A protein surface that mixes greasy and charged side chains poses a double problem: a binder must cover the nonpolar groups while leaving nearby charges with water or a suitable partner. The target here, a sulfurtransferase TusA family protein from Solirubrobacterales, presents such a surface, largely on helices.

Target sequence: MATETLDITDELCPLTWVKTKIALERLAPGDVLTVICPAGEALENVPRSAAEAGHQVALEGHAVRIVRR

Starting design, a helical minibinder of 90 residues: SPEERDEAIGKAVLKVIVMIADGGSPEAFIASQSPEARRVLREFRKDAGDDIKELAKNGKTIEEMVEILAKRYGKYRKYLRKALAFLYSR

Computed backbone of the complex, before any changes:
Amino acid sequence: MATETLDITDELCPLTWVKTKIALERLAPGDVLTVICPAGEALENVPRSAAEAGHQVALEGHAVRIVRR
Amino acid sequence: SPEERDEAIGKAVLKVIVMIADGGSPEAFIASQSPEARRVLREFRKDAGDDIKELAKNGKTIEEMVEILAKRYGKYRKYLRKALAFLYSR
């Protein structure tokens, strides 16, 4: 199990999920990605999109913890 | 500048690819774009949307999709190259 952190606090919509999806594609199933989101829409969009893609998701403040499936 | 505009459109094209690959509809996002970007994105969705769906069904990653689409669609190649550059940036 690898654990990686992606900091997208400088990213603007619409690219927050794009960067997160690419980071997940580079991990293996079971690996953990922690995404540090900018305030606003990303904190809704990133966890929703990751859950819809089938990953485990937990929101911890401005960090979204994603277990790749 | 024209370079900045092309880069912005390239990022928007990438977003549309991801939305279609995720099984969603990019129409609201496209409608929110500037008139020029909106025109390009609607044409791109019409021309390549079914290909994107098929590539996603076949398990292609976003990077693979963008590379394949750049080869298939010369009309959109400059934007797809900007999308690739963004994917490789840190």

All structures and binding effects described here come from computation, and none has been measured. Each variant makes one substitution in the parent, meaning the best design up to that point.

## Variant 1: L14D

In the models, L14D appears to impair binding to the target. The parent's L14, in helix 1, rests against target V18, whereas the aspartate variant cannot be placed reliably on the target, so its contacts are unknown. A likely cause is the cost of putting a carboxylate against a nonpolar side chain. Leucine stays.

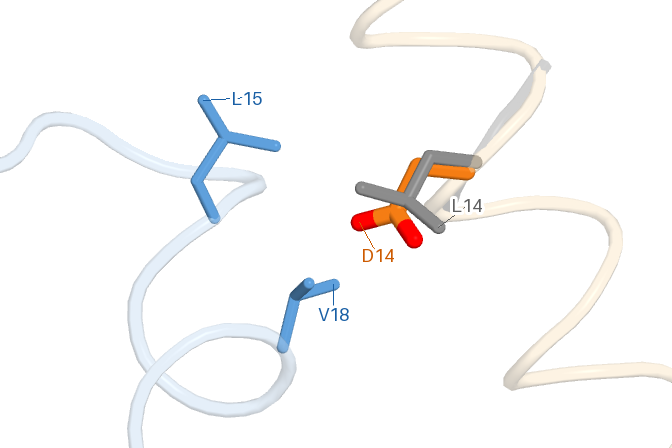
L14D laid onto the parent's pose near target L15 and V18, with the old side chain gray, the new one orange and target residues blue. Here and below, any dashes link polar atoms that lie close in one sampled model; the discussion ignores those that don't recur across predictions.

## Variant 2: R90I

Against the parent, R90I is predicted to make a better binder. The arginine at the binder's C-terminus has no lasting contact with the target. Isoleucine lies against target K19, and a backbone hydrogen bond forms with target R26. The hydrocarbon stretch of lysine plausibly suits this nonpolar neighbour. Elsewhere, binder K11 and F86 leave target L15, and binder S89 loses its backbone hydrogen bond to target K19. R90I is carried forward.

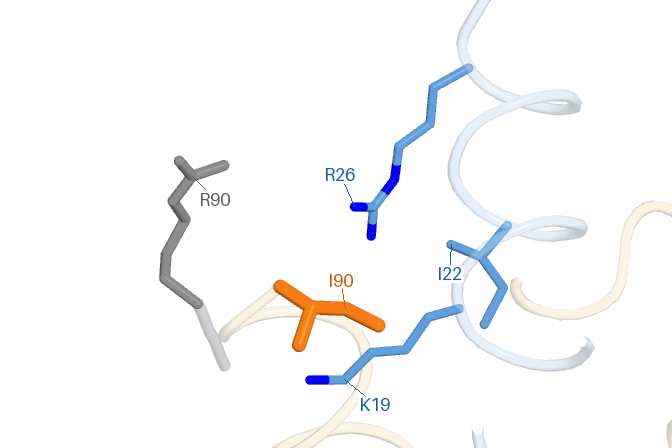
R90I beside target K19, I22 and R26.

## Variant 3: L87I

With L87I, the binder is expected to grip the target far better. Either isomer at this helix 5 position touches target I22 and makes a backbone hydrogen bond to target R26. The difference shows elsewhere, as binder K11 and F86 regain contact with target L15. Moving the branch closer to the backbone may let the helices seat more favorably. The parent now carries R90I+L87I.

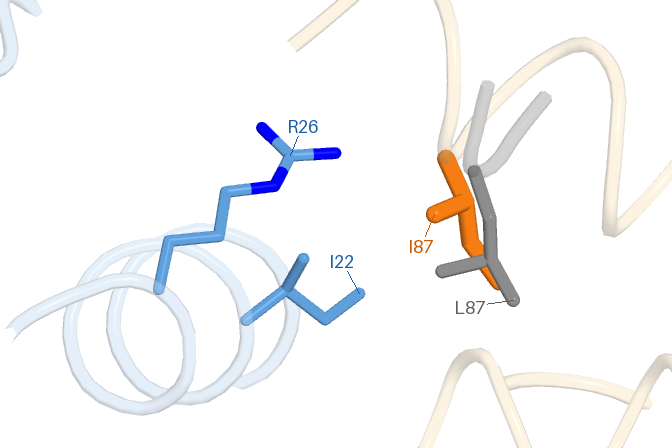
L87I beside target I22 and R26.

## Variant 4: I62F

I62F appears to impair predicted binding severely. Binder I62, in helix 4, nestles among target K21, I22 and E25. Phenylalanine still meets K21 and I22 and keeps the backbone hydrogen bond to E25, but no longer packs against E25. Binder K15 also loses its hydrogen bond to the backbone of target P14. The rigid ring probably fits this space poorly, and the parent keeps isoleucine.

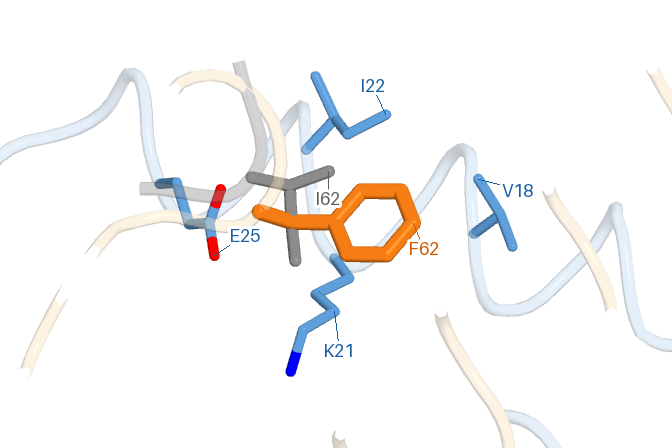
I62F among target V18, K21, I22 and E25.

## Variant 5: K11T

Relative to the parent, K11T is predicted to give a poorer binder. Threonine, like lysine, touches target L15 from helix 1, but the hydrogen bond from binder K15 to target P14 disappears. The long methylene chain of lysine may cover the leucine better than a short, branched side chain can. K11 is retained.

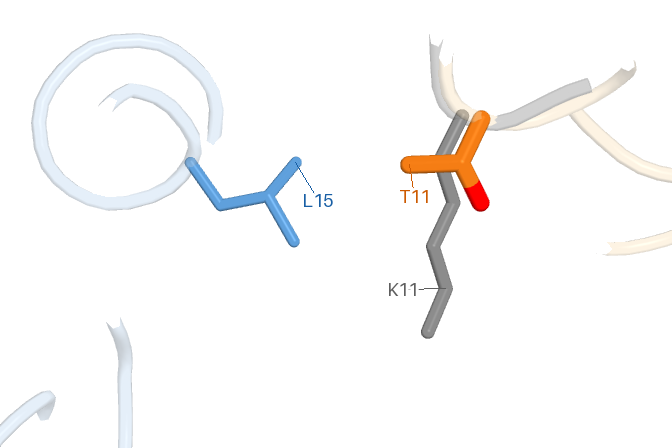
K11T next to target L15.

## Variant 6: D22I

With D22I, the modelled grip on the target is far worse. Binder D22, in helix 1, forms a hydrogen bond with target W17 and a salt bridge with target K21. Isoleucine can make neither and merely leans on K21. The penalty probably reflects leaving the indole NH and the lysine's charge without their partner. The substitution is dropped.

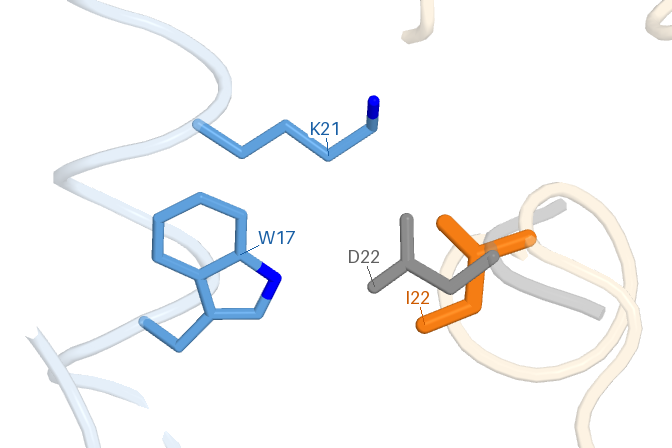
D22I facing target W17 and K21.

## Variant 7: D22E

D22E appears to have little effect on predicted binding. Glutamate preserves the hydrogen bond to target W17 and the salt bridge to target K21, and also lies along that lysine. Binder V18 gains contact with target K21 and binder F86 with target E11, while binder K15 loses its hydrogen bond to target P14. The site seems to accept a carboxylate at either length, and the added contacts bring no net benefit. Aspartate stays.

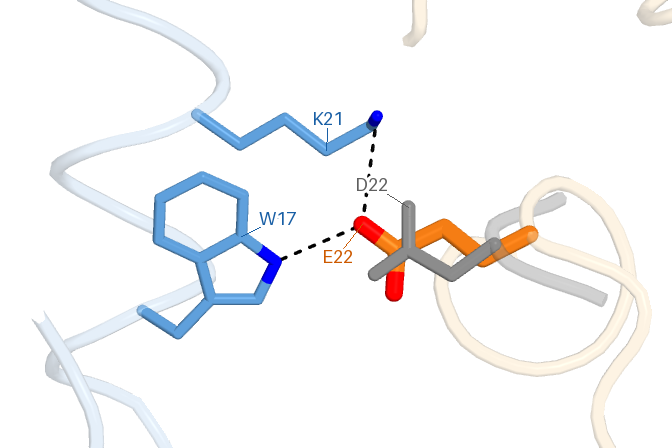
D22E facing target W17 and K21.

## Variant 8: K15S

Against the parent, K15S is predicted to make a far better binder. The helix 1 lysine presses on target P14 and donates a hydrogen bond to its backbone, whereas serine only grazes target P14, L15 and V18. Meanwhile binder M19, one turn along, comes into contact with P14. A small residue may relieve crowding or avoid the cost of partly burying a charge, which could outweigh the lost hydrogen bond. The parent becomes R90I+L87I+K15S.

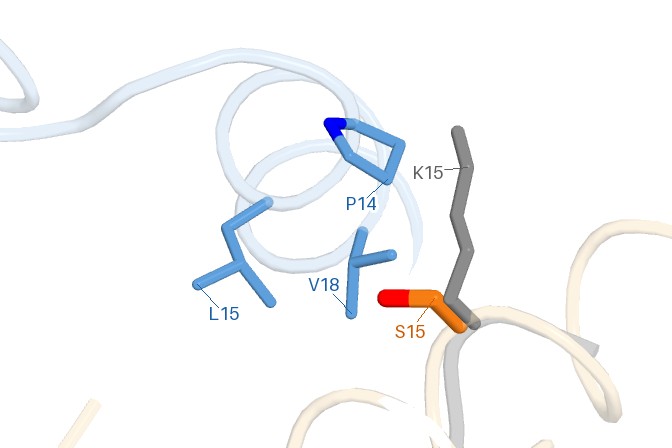
K15S near target P14, L15 and V18.

## Variant 9: R45F

With R45F, the binder is expected to hold the target about as well as before. Position 45 lies in helix 3, where neither arginine nor phenylalanine makes a persistent target contact. That separation probably explains why so large a chemical change matters so little. The parent is unchanged.

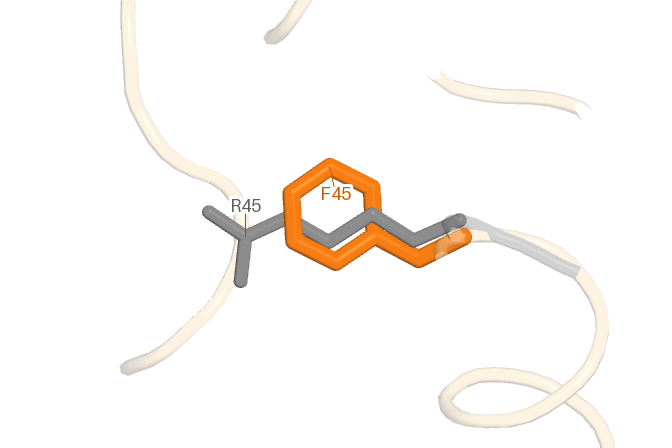
R45F, with no target residue close enough to draw.

## Variant 10: T61R

T61R appears to leave computed binding essentially unchanged. Binder T61 sits in the loop just before helix 4 and touches target E25, as does the arginine that replaces it. Although the charges are now complementary, no salt bridge appears: opposite charges can be neighbours without pairing. Threonine is kept.

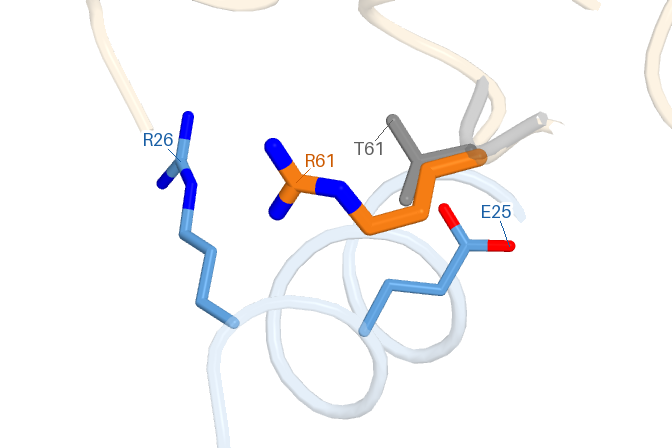
T61R near target E25 and R26.

## Variant 11: I87W

Compared with the parent, I87W is predicted to yield a far poorer binder. Tryptophan keeps the contact with target I22 and the backbone hydrogen bond to target R26, and adds packing against R26. However, binder K11 loses target L15, and binder I62 loses target I22. The bulky indole may prop the interface apart, gaining locally at the expense of other helices. I87 stays.

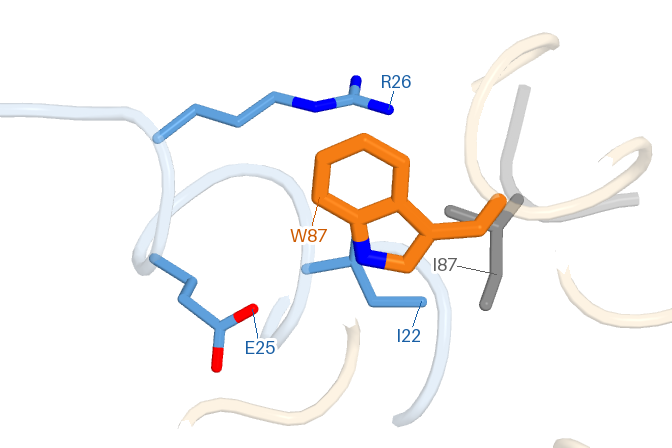
I87W beside target I22, E25 and R26.

## Variant 12: V18L

With V18L, the predicted grip is much weaker. The binder's V18, in helix 1, fits against the target's V18 and K21. Leucine retains these neighbours and also reaches target W17, so the contacts alone do not explain the decline. One possibility is that the space is already full, making even one extra carbon costly. Valine is retained.

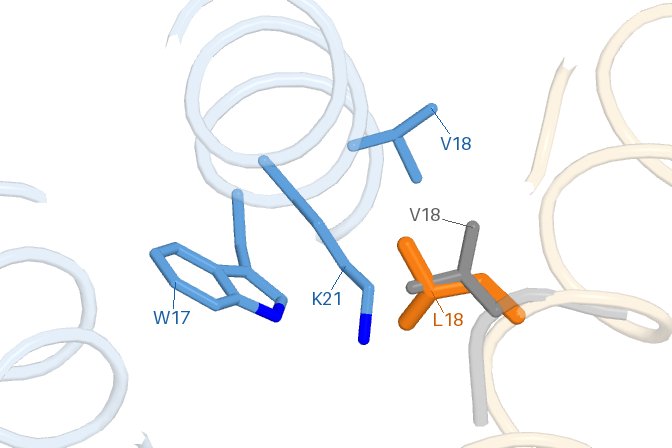
Binder V18L against target W17, V18 and K21.

## Variant 13: M19Q

In the models, M19Q appears to make no real difference to binding. The helix 1 methionine rests on target P14, while the more polar glutamine only brushes it. This suggests that the M19 contact is dispensable, and so is unlikely to be the main source of the predicted gain from K15S. The parent keeps methionine.

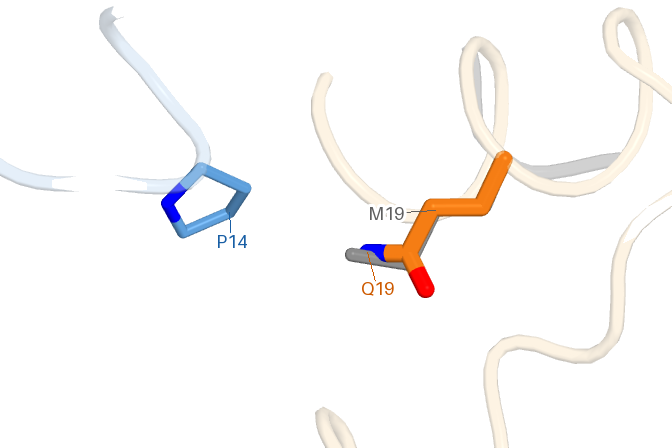
M19Q next to target P14.

## Variant 14: E67K

Against the parent, E67K is predicted to leave the binder about as good as it was. The substitution reverses a charge in helix 4, but neither side chain engages the target consistently, so there is presumably little at the interface to gain or lose. It is not carried forward.

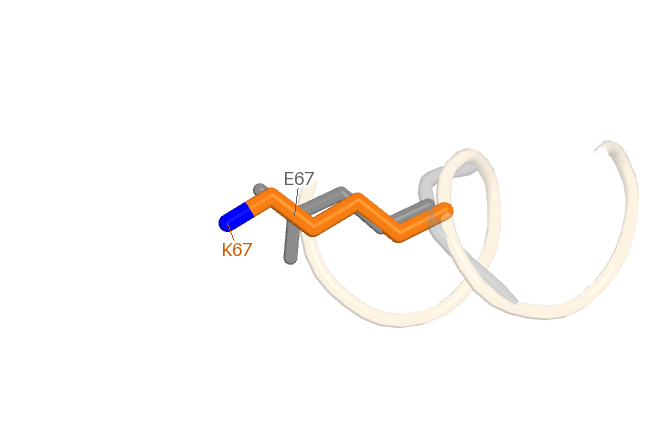
E67K, with no target residue near enough to show.

## Variant 15: R5L

With R5L, the computed grip stays about the same. Position 5 comes early in helix 1, ahead of the stretch that meets the target, and neither arginine nor leucine finds a stable partner across the interface. Added nonpolar surface is unlikely to help when it has nothing to cover. R5 remains.

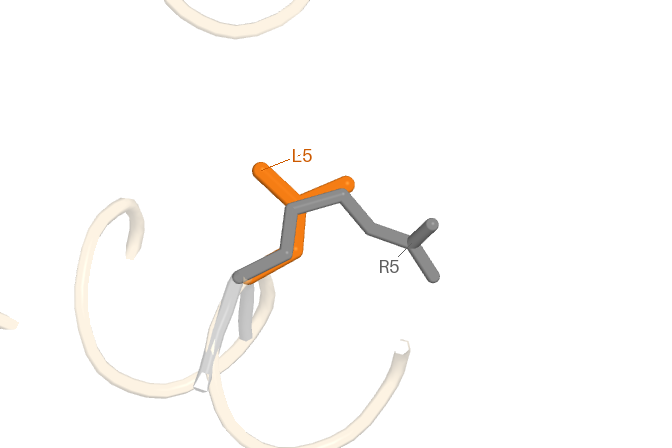
R5L, with no target residue in drawing range.

## Variant 16: T61I

T61I appears to impair predicted binding greatly. The parent's threonine touches target E25, but no dependable bound arrangement emerges for the variant, so any explanation is tentative. Since arginine is tolerated here, the threonine hydroxyl does not seem essential. A wholly nonpolar side chain may instead suit this loop, or the adjacent target glutamate, poorly. Threonine stays.

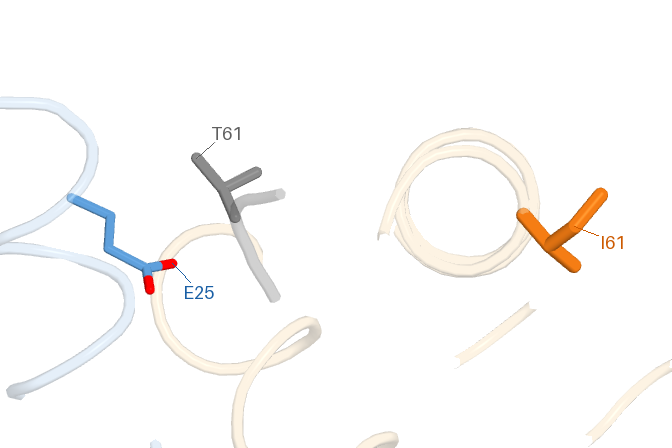
T61I laid onto the parent's pose near target E25.

## Variant 17: D22N

Relative to the parent, D22N is predicted to give a poorer binder. Asparagine resembles aspartate in size but is neutral: the salt bridge with target K21 gives way to a hydrogen bond, and the bond to target W17 is lost. With glutamate tolerated and isoleucine strongly disfavored, this points to the carboxylate as the useful feature. D22 is retained.

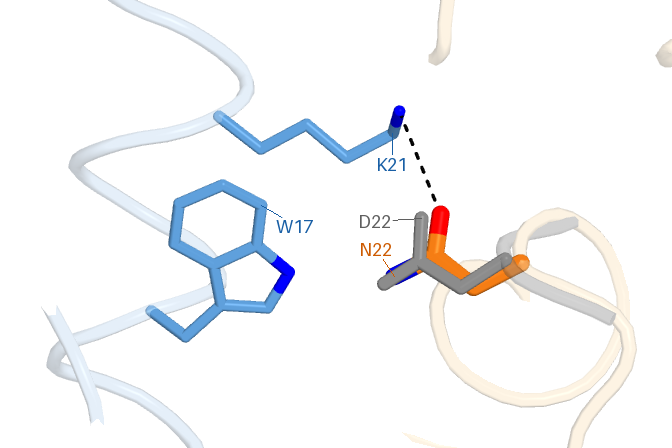
D22N facing target W17 and K21.

## The resulting design

The best design overall is variant 8, carrying K15S+L87I+R90I, and it is predicted to bind far better than the start, with a confidently modelled interface.

Final sequence: SPEERDEAIGKAVLSVIVMIADGGSPEAFIASQSPEARRVLREFRKDAGDDIKELAKNGKTIEEMVEILAKRYGKYRKYLRKALAFIYSI

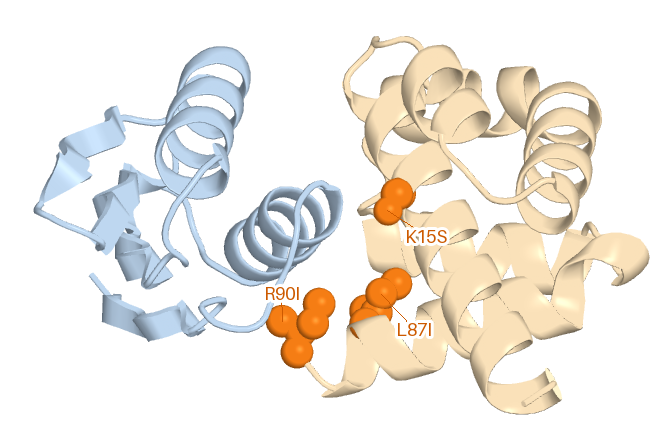
The whole final complex, with the target pale blue, the binder pale orange and the side chains from K15S+L87I+R90I as orange spheres.

## What this target wants

The predictions favor closely fitted nonpolar side chains over the target's P14, L15, V18 and I22. Binder L14 and V18 cover target V18, binder I62 and I87 meet target I22, and binder I90 lies against target K19 and I22. Binder K11, preferred over threonine, joins F86 on target L15, while binder F29 and M19 touch target P14. F29 and F86 are never varied, so their importance is inferred from contacts alone.

Among polar groups, the predictions favor a carboxylate at binder position 22, paired with target W17 and K21, a small serine over lysine at position 15, and threonine or arginine at position 61. Backbone hydrogen bonds link binder I62 to target E25, and binder I87 and I90 to target R26.

The models argue against extra bulk at binder positions 18, 62 and 87, aspartate at 14, isoleucine at 61 and loss of the charge at 22. The substitutions tried away from the interface change little. At this site, predicted binding seems to depend more on the shape and chemical match of each side chain than on how much of the target it touches.